# Reading a nanobody interface on HypC

A tryptophan, the largest of the amino acids, ends the chain of our target, the hydrogenase expression/formation protein HypC from Pseudomonadota. The site we examine includes this tail, a helix, and a loop between strands.

Target sequence: MCLAVPSQVVAVGEGTAVVEAFGRRREVSLLLLDAPVVPGDYVLVQAGGFAYEKVEPKRAREALAEIEALLGEGGEAPDGAVGW

Starting nanobody: QVQLVESGGGLVQAGGSLRLSCAASGRTSAIFKNGWFRQAPGKEREFVAAIGVYSGSTYYADSVKGRFTISRDNAKNTVYLQMNSLKPEDTAVYYCAARALYPYYDGSYYTYDYWGQGTQVTVSS

A model of the two together, with the target as the first chain:
């Protein structure tokens, strides 16, 4: 399973952007986007390093919460420990 | 990469209250879940409470539900555990925990758990 990680634009280059998610910066291609981006914008990035959707900050946080829920199943914890 | 430091432990009488704090430093933007665990002498470490950084959802062990409250101050990267109606059975070393996500360019990822050194809570009769 590949994560579509919401990432915040830090800098914009020619056809590319530097984005940041979970404290990690990477350069991504803007080839699949049909809208301009500026620093501070949020984008979804797919495997291979292509930004494919510009999202509003509220939607970005919702997507991060979905990732959190997907990854937060803590089956190792004592009884009643759902969510770690 | 992430350091967690607990504080606020101590000696308290049964029925009393304590508030534990856990300050996170370093690469804190990678954290997506915080938790508290505890370990009494001669026993296995057990889950106490967790909070989701992005959802704000909270989770509690049955033994503390209704008495303990986990919360997080996002601006300070600090997690709290308010412990009320304390019982001698709550005596333990309490550990702060953080779960971080590290994504890769190819869409794969891993998670990593960071732990504090612990703070002693002792509840006397």
């Amino acid at each position: 399973m590949c994560l579509a990680v919401p990432s915040q634009v830090v800098a914009v280059g020619e056809g590319t952007a530097v984005v940041e998610a979970f404290g990690r910066r990477r350069e991504v291609s803007l080839l699949l986007l049909d809208a301009p981006v500026v620093p501070g914008d949020y984008v979804l990035v797919q495997a291979g390093g292509f930004a494919y959707e510009k999202v509003e900050p509220k939607r970005a946080r919702e997507a991060l919460a979905e990732i959190e829920a997907l990854l937060g199943e803590g089956g190792e914890a004592p009884d009643g420990a759902v969510g770690w | 990469q992430v350091q967690l430091v607990e504080s606020g432990g101590g000696l308290v009488q049964a029925g009393g209250s304590l508030r534990l704090s856990c300050a996170a430093s370093g690469r804190t933007s990678a954290i997506f879940k915080n938790g508290w665990f505890r370990q009494a002498p001669g026993k296995e470490r057990e889950f106490v409470a967790a909070i989701g950084v992005y959802s704000g959802s909270t989770y509690y062990a049955d033994s503390v539900k209704g008495r303990f409250t986990i919360s997080r101050d996002n601006a300070k990267n600090t997690v709290y555990l308010q412990m009320n109606s304390l019982k001698p059975e709550d005596t333990a070393v309490y550990y702060c925990a953080a779960r971080a996500l590290y994504p890769y360019y190819d869409g794969s990822y891993y998670t990593y758990d960071y732990w504090g050194q612990g703070t002693q809570v002792t509840v006397s009769s």

Every structure and outcome here comes from computational prediction, and none is measured. Numbering runs sequentially along each chain, without an antibody scheme. Mutations are always in the nanobody, and each variant is compared with the parent, the best design so far.

## F32->Y, G52->S, D106->S, Y112->T

Problem: In CDR1, F32 packs against target E68 and L71. G52 (CDR2) grazes target E68; in CDR3, D106 grazes target C2 and A47, while Y112 has no steady partner. Claim: variant and parent are predicted to bind about equally. True or false?

Solution: False; predicted binding is worse. No reliable pose emerges, so contacts cannot identify the cause.

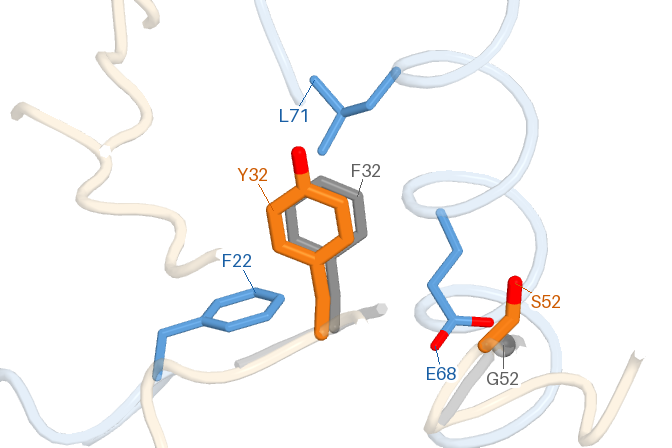
F32->Y and G52->S near target F22, E68 and L71, with old side chains gray, new ones orange and target residues blue. Only one of the repeated predictions is pictured each time, with dashes for its possible hydrogen bonds; the description keeps to bonds found in a majority of the models.

## Y54->F, P103->L

Problem: Y54 (CDR2) lies against target F22, L64 and A65, its backbone hydrogen-bonding to E68. P103 (CDR3) rests on target F22, its backbone bonding to R24. Is predicted binding diminished?

Solution: No; it is enhanced, and this variant becomes the parent. F54 keeps those contacts without the hydroxyl, while L103 keeps its bond and packs against target V5. Both plausibly suit these nonpolar surfaces.

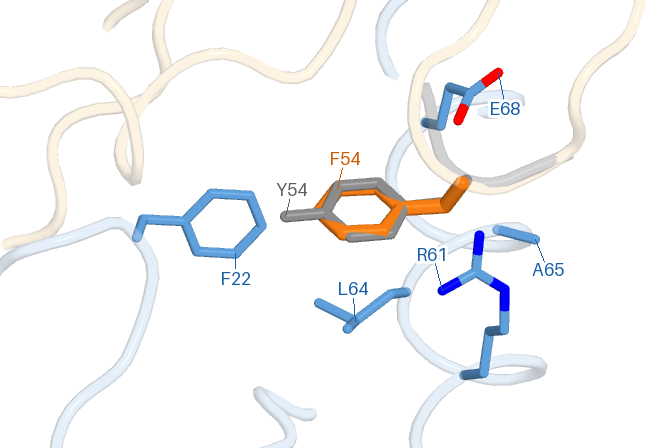
Y54->F with target F22, L64, A65 and E68.

## Y105->D, Y109->F

Problem: In CDR3, Y105 leans on target R26, and Y109 on target L3 and L71. Explain briefly how the mutations change predicted binding.

Solution: They leave it about as is, and the parent stays. D105 forms salt bridges with target R24 and R26, and F109 packs as before. Binder K33 and F47 lose contacts with the target's tail, perhaps offsetting the gain.

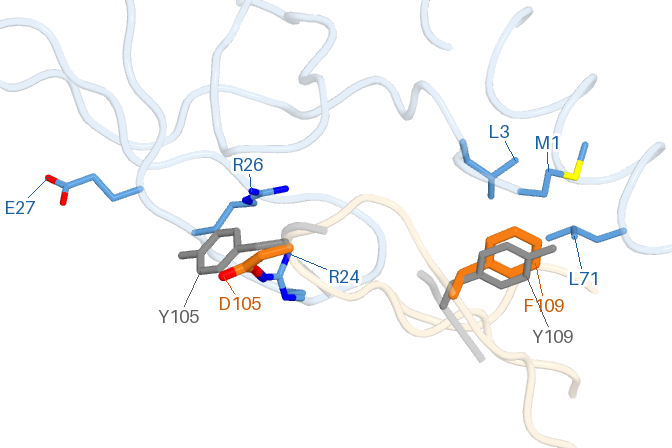
Y105->D and Y109->F with target L3, R24, R26 and L71.

## G52->L, D106->S

Problem: G52 brushes target E68, and D106 brushes target A47 and G48. Are variant and parent expected to bind about equally?

Solution: No; the variant is predicted to bind far worse, with no dependable pose. Position 52 may lack room for a side chain, but both replacements come with D106->S, which could equally be responsible.

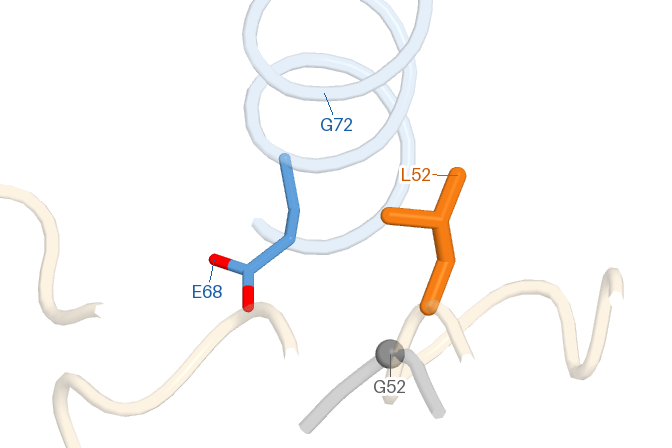
G52->L with target E68 and G72.

## F32->N, K33->N, F54->K, G107->K

Problem: F32 and F54 cover the target helix. K33 (CDR1) packs against target W84 and bonds to the G83 backbone; G107 (CDR3) skims the target's N-terminus. Is predicted binding diminished?

Solution: Yes, greatly, and the pose is uncertain. Trading two aromatic rings for polar groups probably sacrifices packing, though four simultaneous mutations obscure the cause.

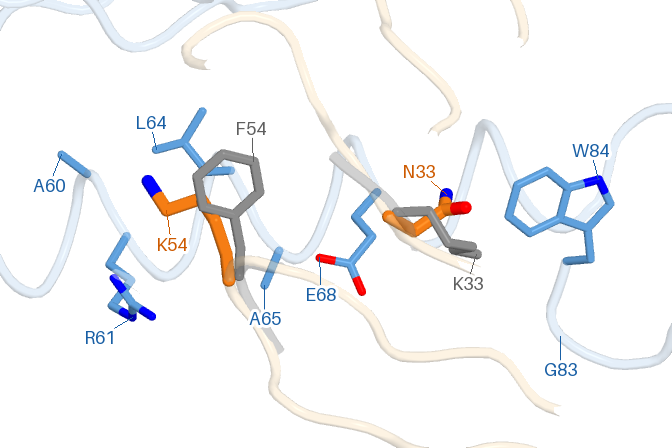
F54->K and K33->N, laid onto the parent's pose, with target L64, E68, G83 and W84.

## R27->Y, F32->L

Problem: In CDR1, R27 lightly touches target F22 through R24, and F32 packs against target E68 and L71. What happens to predicted binding?

Solution: It erodes. Y27 only grazes target G23, while L32 keeps both partners and adds target F22. The contacts do not explain the decline.

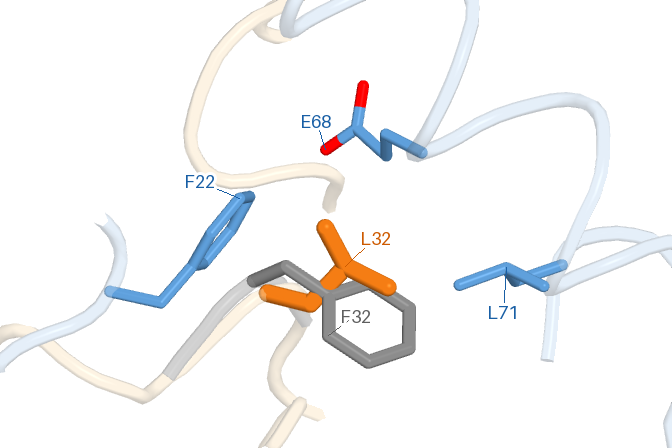
F32->L with target F22, E68 and L71.

## S29->G, F54->N, Y104->W, G107->P

Problem: F54 covers target F22, L64 and A65. S29 (CDR1) skims target F22 and G23, Y104 (CDR3) the target's R24 and R26, and G107 its N-terminus. Claim: predicted binding stays about equal. True or false?

Solution: False; it is worse. W104 gains a backbone bond to target R24, but N54 packs against L64 alone. A small amide probably cannot replace the ring.

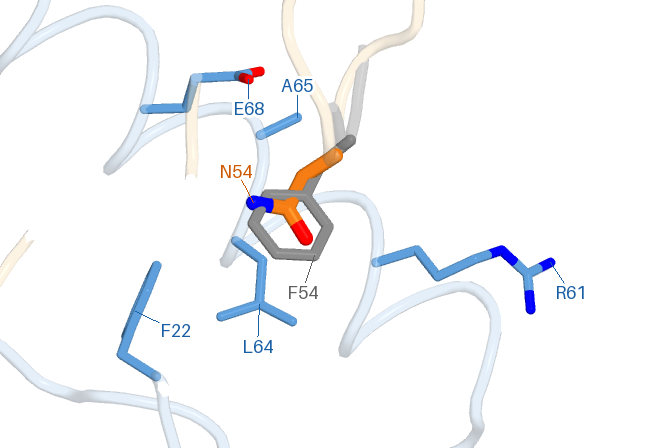
F54->N with target F22, L64, A65 and E68.

## R27->P, G35->R, F54->W, S55->I

Problem: R27 skims the target's F22 loop, and G35 (CDR1) its W84. Beside F54 on the helix, S55 hydrogen-bonds to target E68 through backbone and side chain. Is predicted binding diminished?

Solution: Yes, severely, with no trustworthy pose. Isoleucine cannot supply serine's hydroxyl, and arginine may crowd target W84, but neither effect is isolated.

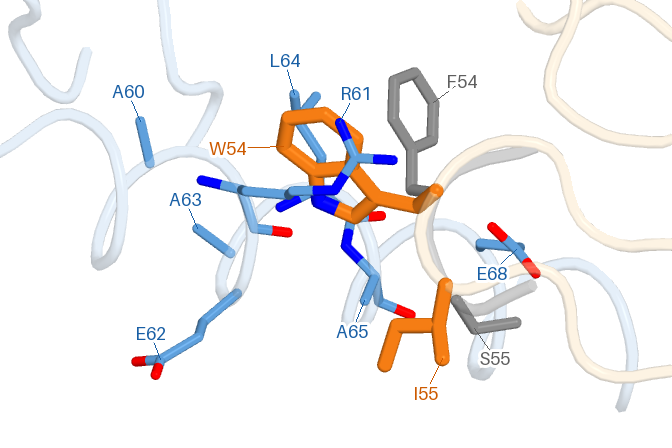
F54->W and S55->I, laid onto the parent's pose, with target R61, L64, A65 and E68.

## S29->T, Y102->S

Problem: S29 grazes target F22 and G23; Y102 (CDR3) has no lasting contact. Explain the effect on predicted binding.

Solution: Binding erodes. T29 gains hydrogen bonds to target E20 and G23, but binder F47 and Y59 lose target A81 and V82, and K33 switches its bond from target G83 to W84. Looser tail packing may outweigh the new bonds.

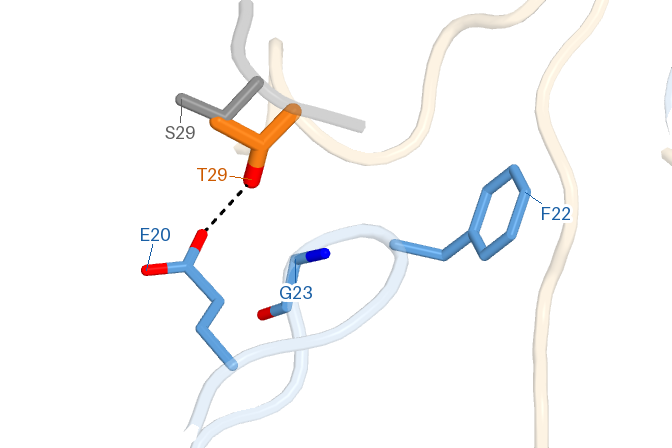
S29->T with target E20, F22 and G23.

## K33->Y, F54->Y, A98->M, R99->W

Problem: K33 and R99 (CDR3) flank target W84 and hydrogen-bond to the tail's backbone. A98 grazes that tryptophan, and F54 sits on the target helix. Claim: predicted binding stays about equal. True or false?

Solution: False; it is far worse, and no convincing pose appears. The starting design accommodates Y54, so suspicion falls on the three bulky replacements around target W84.

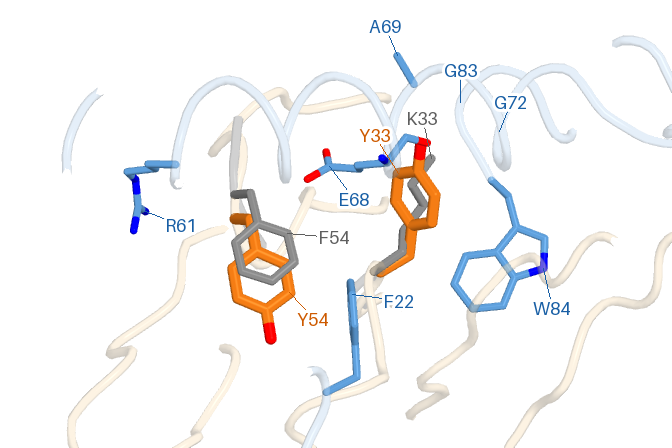
F54->Y and K33->Y, laid onto the parent's pose, with target F22, E68, G83 and W84.

## L101->A, Y109->F

Problem: In CDR3, L101 packs against target F22 and L71, and Y109 against target L3 and L71. Is predicted binding diminished?

Solution: No; it is greatly enhanced, giving a new parent. A101 keeps both partners, and F109 now meets target F22, I67 and L71. Binder S29 bonds to target E20, and the L103 backbone bond moves from target R24 to F22. Y109->F brings no net gain alongside Y105->D, so the smaller residue at 101 may be what lets the ring settle in.

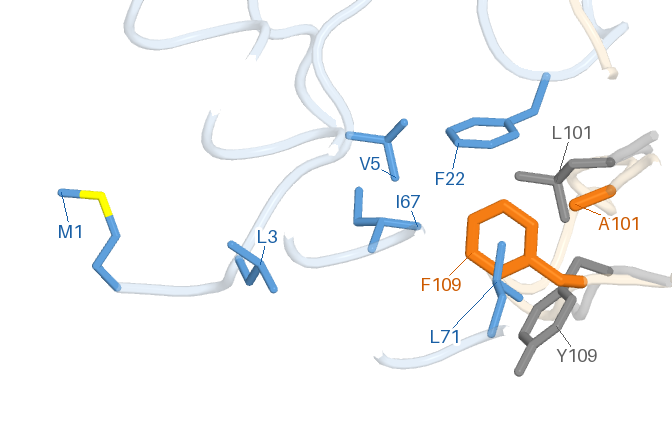
Y109->F and L101->A with target L3, F22, I67 and L71.

## R99->S, Y102->F

Problem: R99 packs against target W84 and bonds to its backbone; Y102 brushes target F22 and G23. How does predicted binding change?

Solution: It erodes sharply, leaving no reliable pose. Serine lacks arginine's reach and charge, a likelier cause than the loss of one hydroxyl at 102.

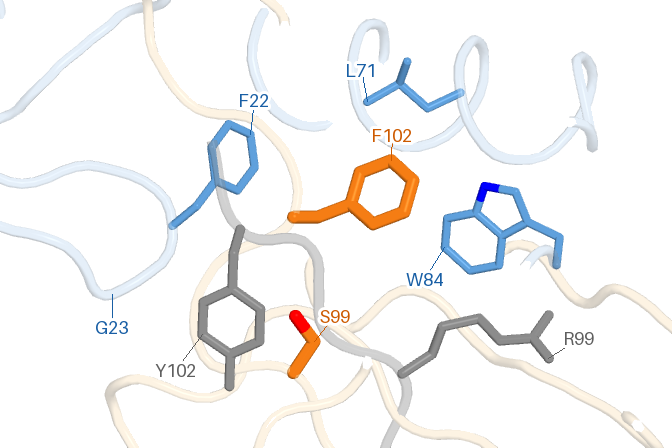
Y102->F and R99->S with target F22, G23 and W84.

## L103->Q, F109->I

Problem: L103 packs against target V5 and R24 and pairs backbones with F22. F109 covers target F22, I67 and L71. Claim: predicted binding stays about equal. True or false?

Solution: False; it is far worse. Q103 merely grazes its partners, I109 retains only target L71, and binder F54, Y59 and A101 each lose a contact. The hydrophobic cluster appears to loosen.

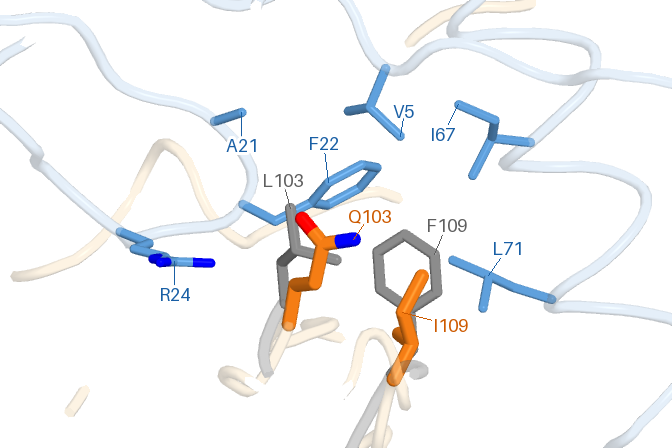
L103->Q and F109->I with target V5, F22, I67 and L71.

## G35->E, Y59->W, R99->Q, L103->W

Problem: G35 grazes target W84, which R99 holds. Y59 (CDR2) lies on target V82 and G83, and L103 on target V5 and R24. Is predicted binding diminished?

Solution: Yes, drastically, and the pose is unresolved. Removing a positive charge and adding a negative one may repel the target's terminal carboxylate; either tryptophan could also crowd the interface.

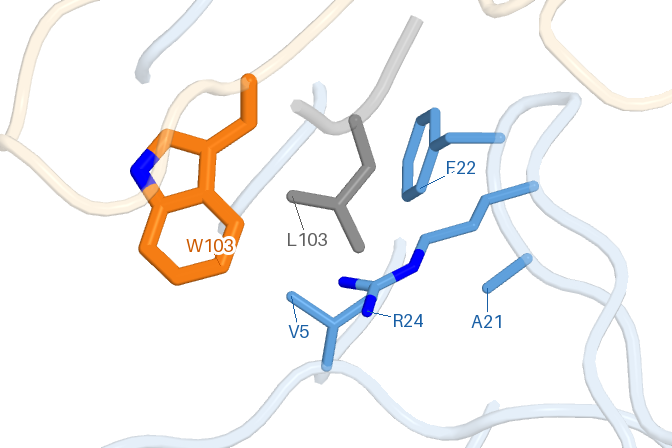
L103->W, laid onto the parent's pose, with target V5, F22 and R24.

## Y59->W, R99->W, L103->F, Y105->D

Problem: Y59 and R99 hold the target's tail, while L103 and Y105 both lean on target R24. Explain the effect on predicted binding.

Solution: It erodes steeply, with no credible pose. Aspartate at 105 is tolerated earlier, which points toward the three enlarged side chains.

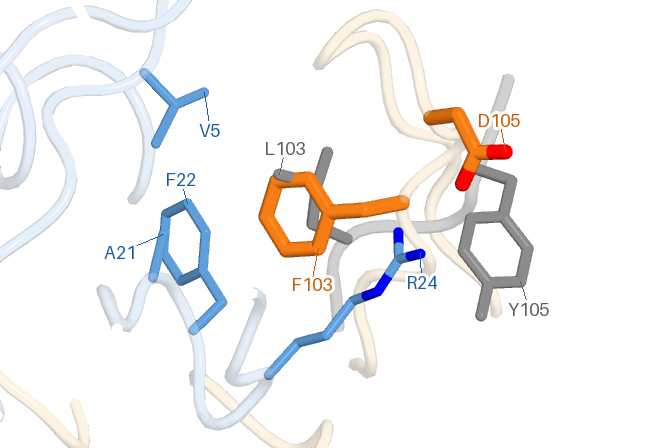
L103->F and Y105->D with target V5, F22 and R24.

## Y59->V, L103->M

Problem: Y59 packs against target V82 and G83, and L103 against target V5 and R24. Claim: predicted binding stays about equal. True or false?

Solution: True, and the parent stays. Flexible, nonpolar M103 reproduces leucine's contacts. V59 only skims target G83, and binder K33 and R99 lose their tail hydrogen bonds, while binder A50 gains packing on target W84. The tail's contacts seem somewhat negotiable.

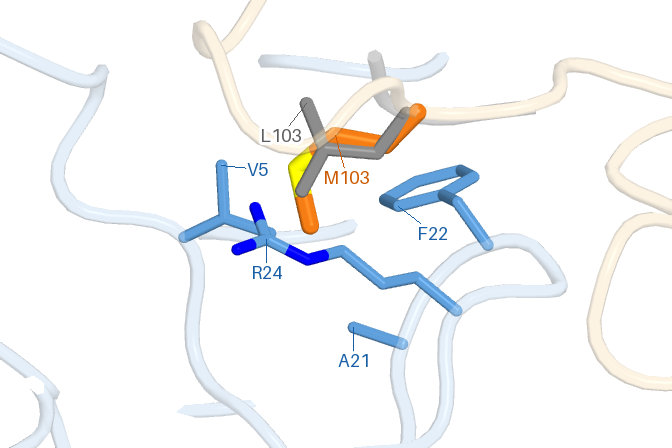
L103->M with target V5, F22 and R24.

## Y104->L, Y105->D, T111->I, Y112->S

Problem: In CDR3, Y104 grazes target R24 and Y105 packs against it. T111 brushes target L71, and Y112 has no steady partner. Is predicted binding diminished?

Solution: No; it is enhanced, and this variant becomes the parent. D105 forms a salt bridge with target R24, while the others remain peripheral. Charge pairing is a plausible contributor, although Y105->D gives no net gain in earlier combinations.

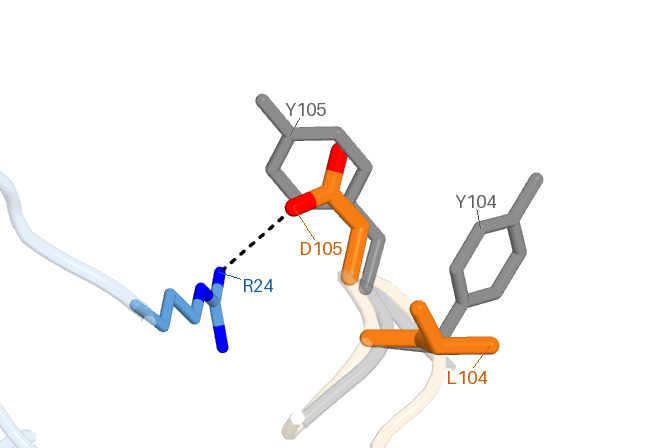
Y105->D and Y104->L with target R24.

## F54->W, A101->T, Y102->Q, L104->H

Problem: F54 packs against target F22, L64, A65 and E68, and A101 against target F22 and L71. Y102 and L104 skim target F22 and R24, respectively. What happens to predicted binding?

Solution: It erodes markedly. T101 keeps its partners, but W54 leaves target F22 and reaches R61. Binder A30 and L103 also lose contacts with target F22, and F32 with target E68. Extra bulk at 54 or 101 may pry the cluster apart.

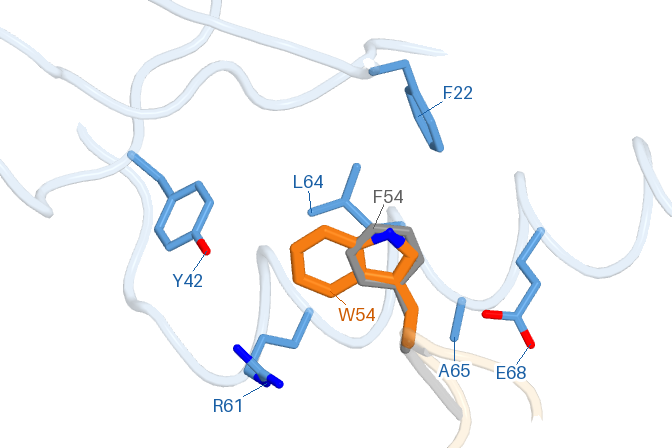
F54->W with target F22, R61, L64 and E68.

## R27->L, A30->M, S55->K, R99->I

Problem: R27 bonds to the target's G23 backbone, and S55 to its E68. A30 (CDR1) packs against target F22, and R99 against target W84. Claim: predicted binding stays about equal. True or false?

Solution: False; it is far worse, without a dependable pose. Lost polar groups or crowding at target F22 could each contribute.

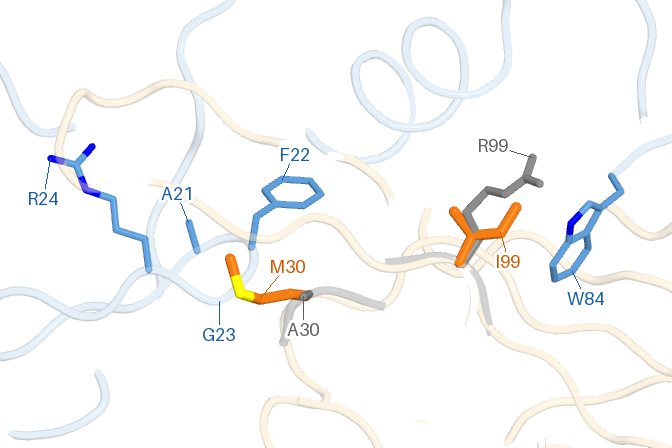
R99->I and A30->M, laid onto the parent's pose, with target F22, G23 and W84.

## The best design and what HypC asks of a binder

The best design carries Y54->F, L101->A, P103->L, Y104->L, Y105->D, Y109->F, T111->I and Y112->S. Its modelled interface is confident, and it is predicted to bind far better than the start.

Final nanobody: QVQLVESGGGLVQAGGSLRLSCAASGRTSAIFKNGWFRQAPGKEREFVAAIGVFSGSTYYADSVKGRFTISRDNAKNTVYLQMNSLKPEDTAVYYCAARAAYLLDDGSFYISDYWGQGTQVTVSS

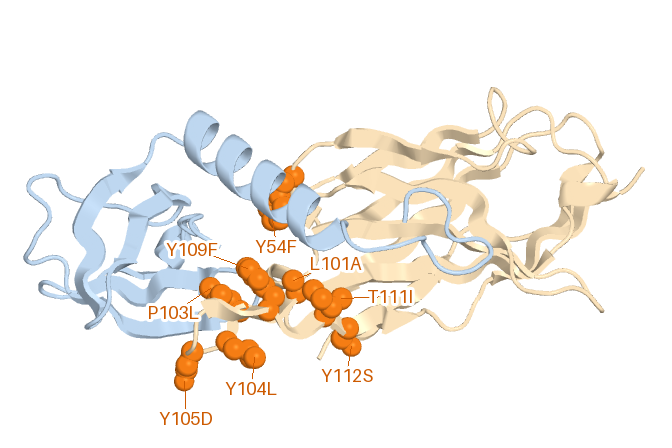
The final complex, with the target pale blue, the binder pale orange and side chains that differ from the start as orange spheres.

The predictions favor a closely fitted hydrophobic cluster over target F22 and the helix residues L64, I67 and L71. In the binder, that means phenylalanine at 32, 54 and 109, a small alanine at 101, and leucine or methionine at 103 against target V5.

Around that cluster, they favor binder serines at 55 and 29 for target E68 and E20, and accommodate aspartate at 105 opposite target R24. Target W84 rests among binder K33, F37, A50, A97 and R99. Every variant replacing K33 or R99 loses its pose, though always with other mutations present.

The predictions argue against polar side chains in the cluster, larger rings at binder positions 54 and 103, and bulk beside target W84. A new hydrogen bond or salt bridge appears worthwhile only when the surrounding packing survives.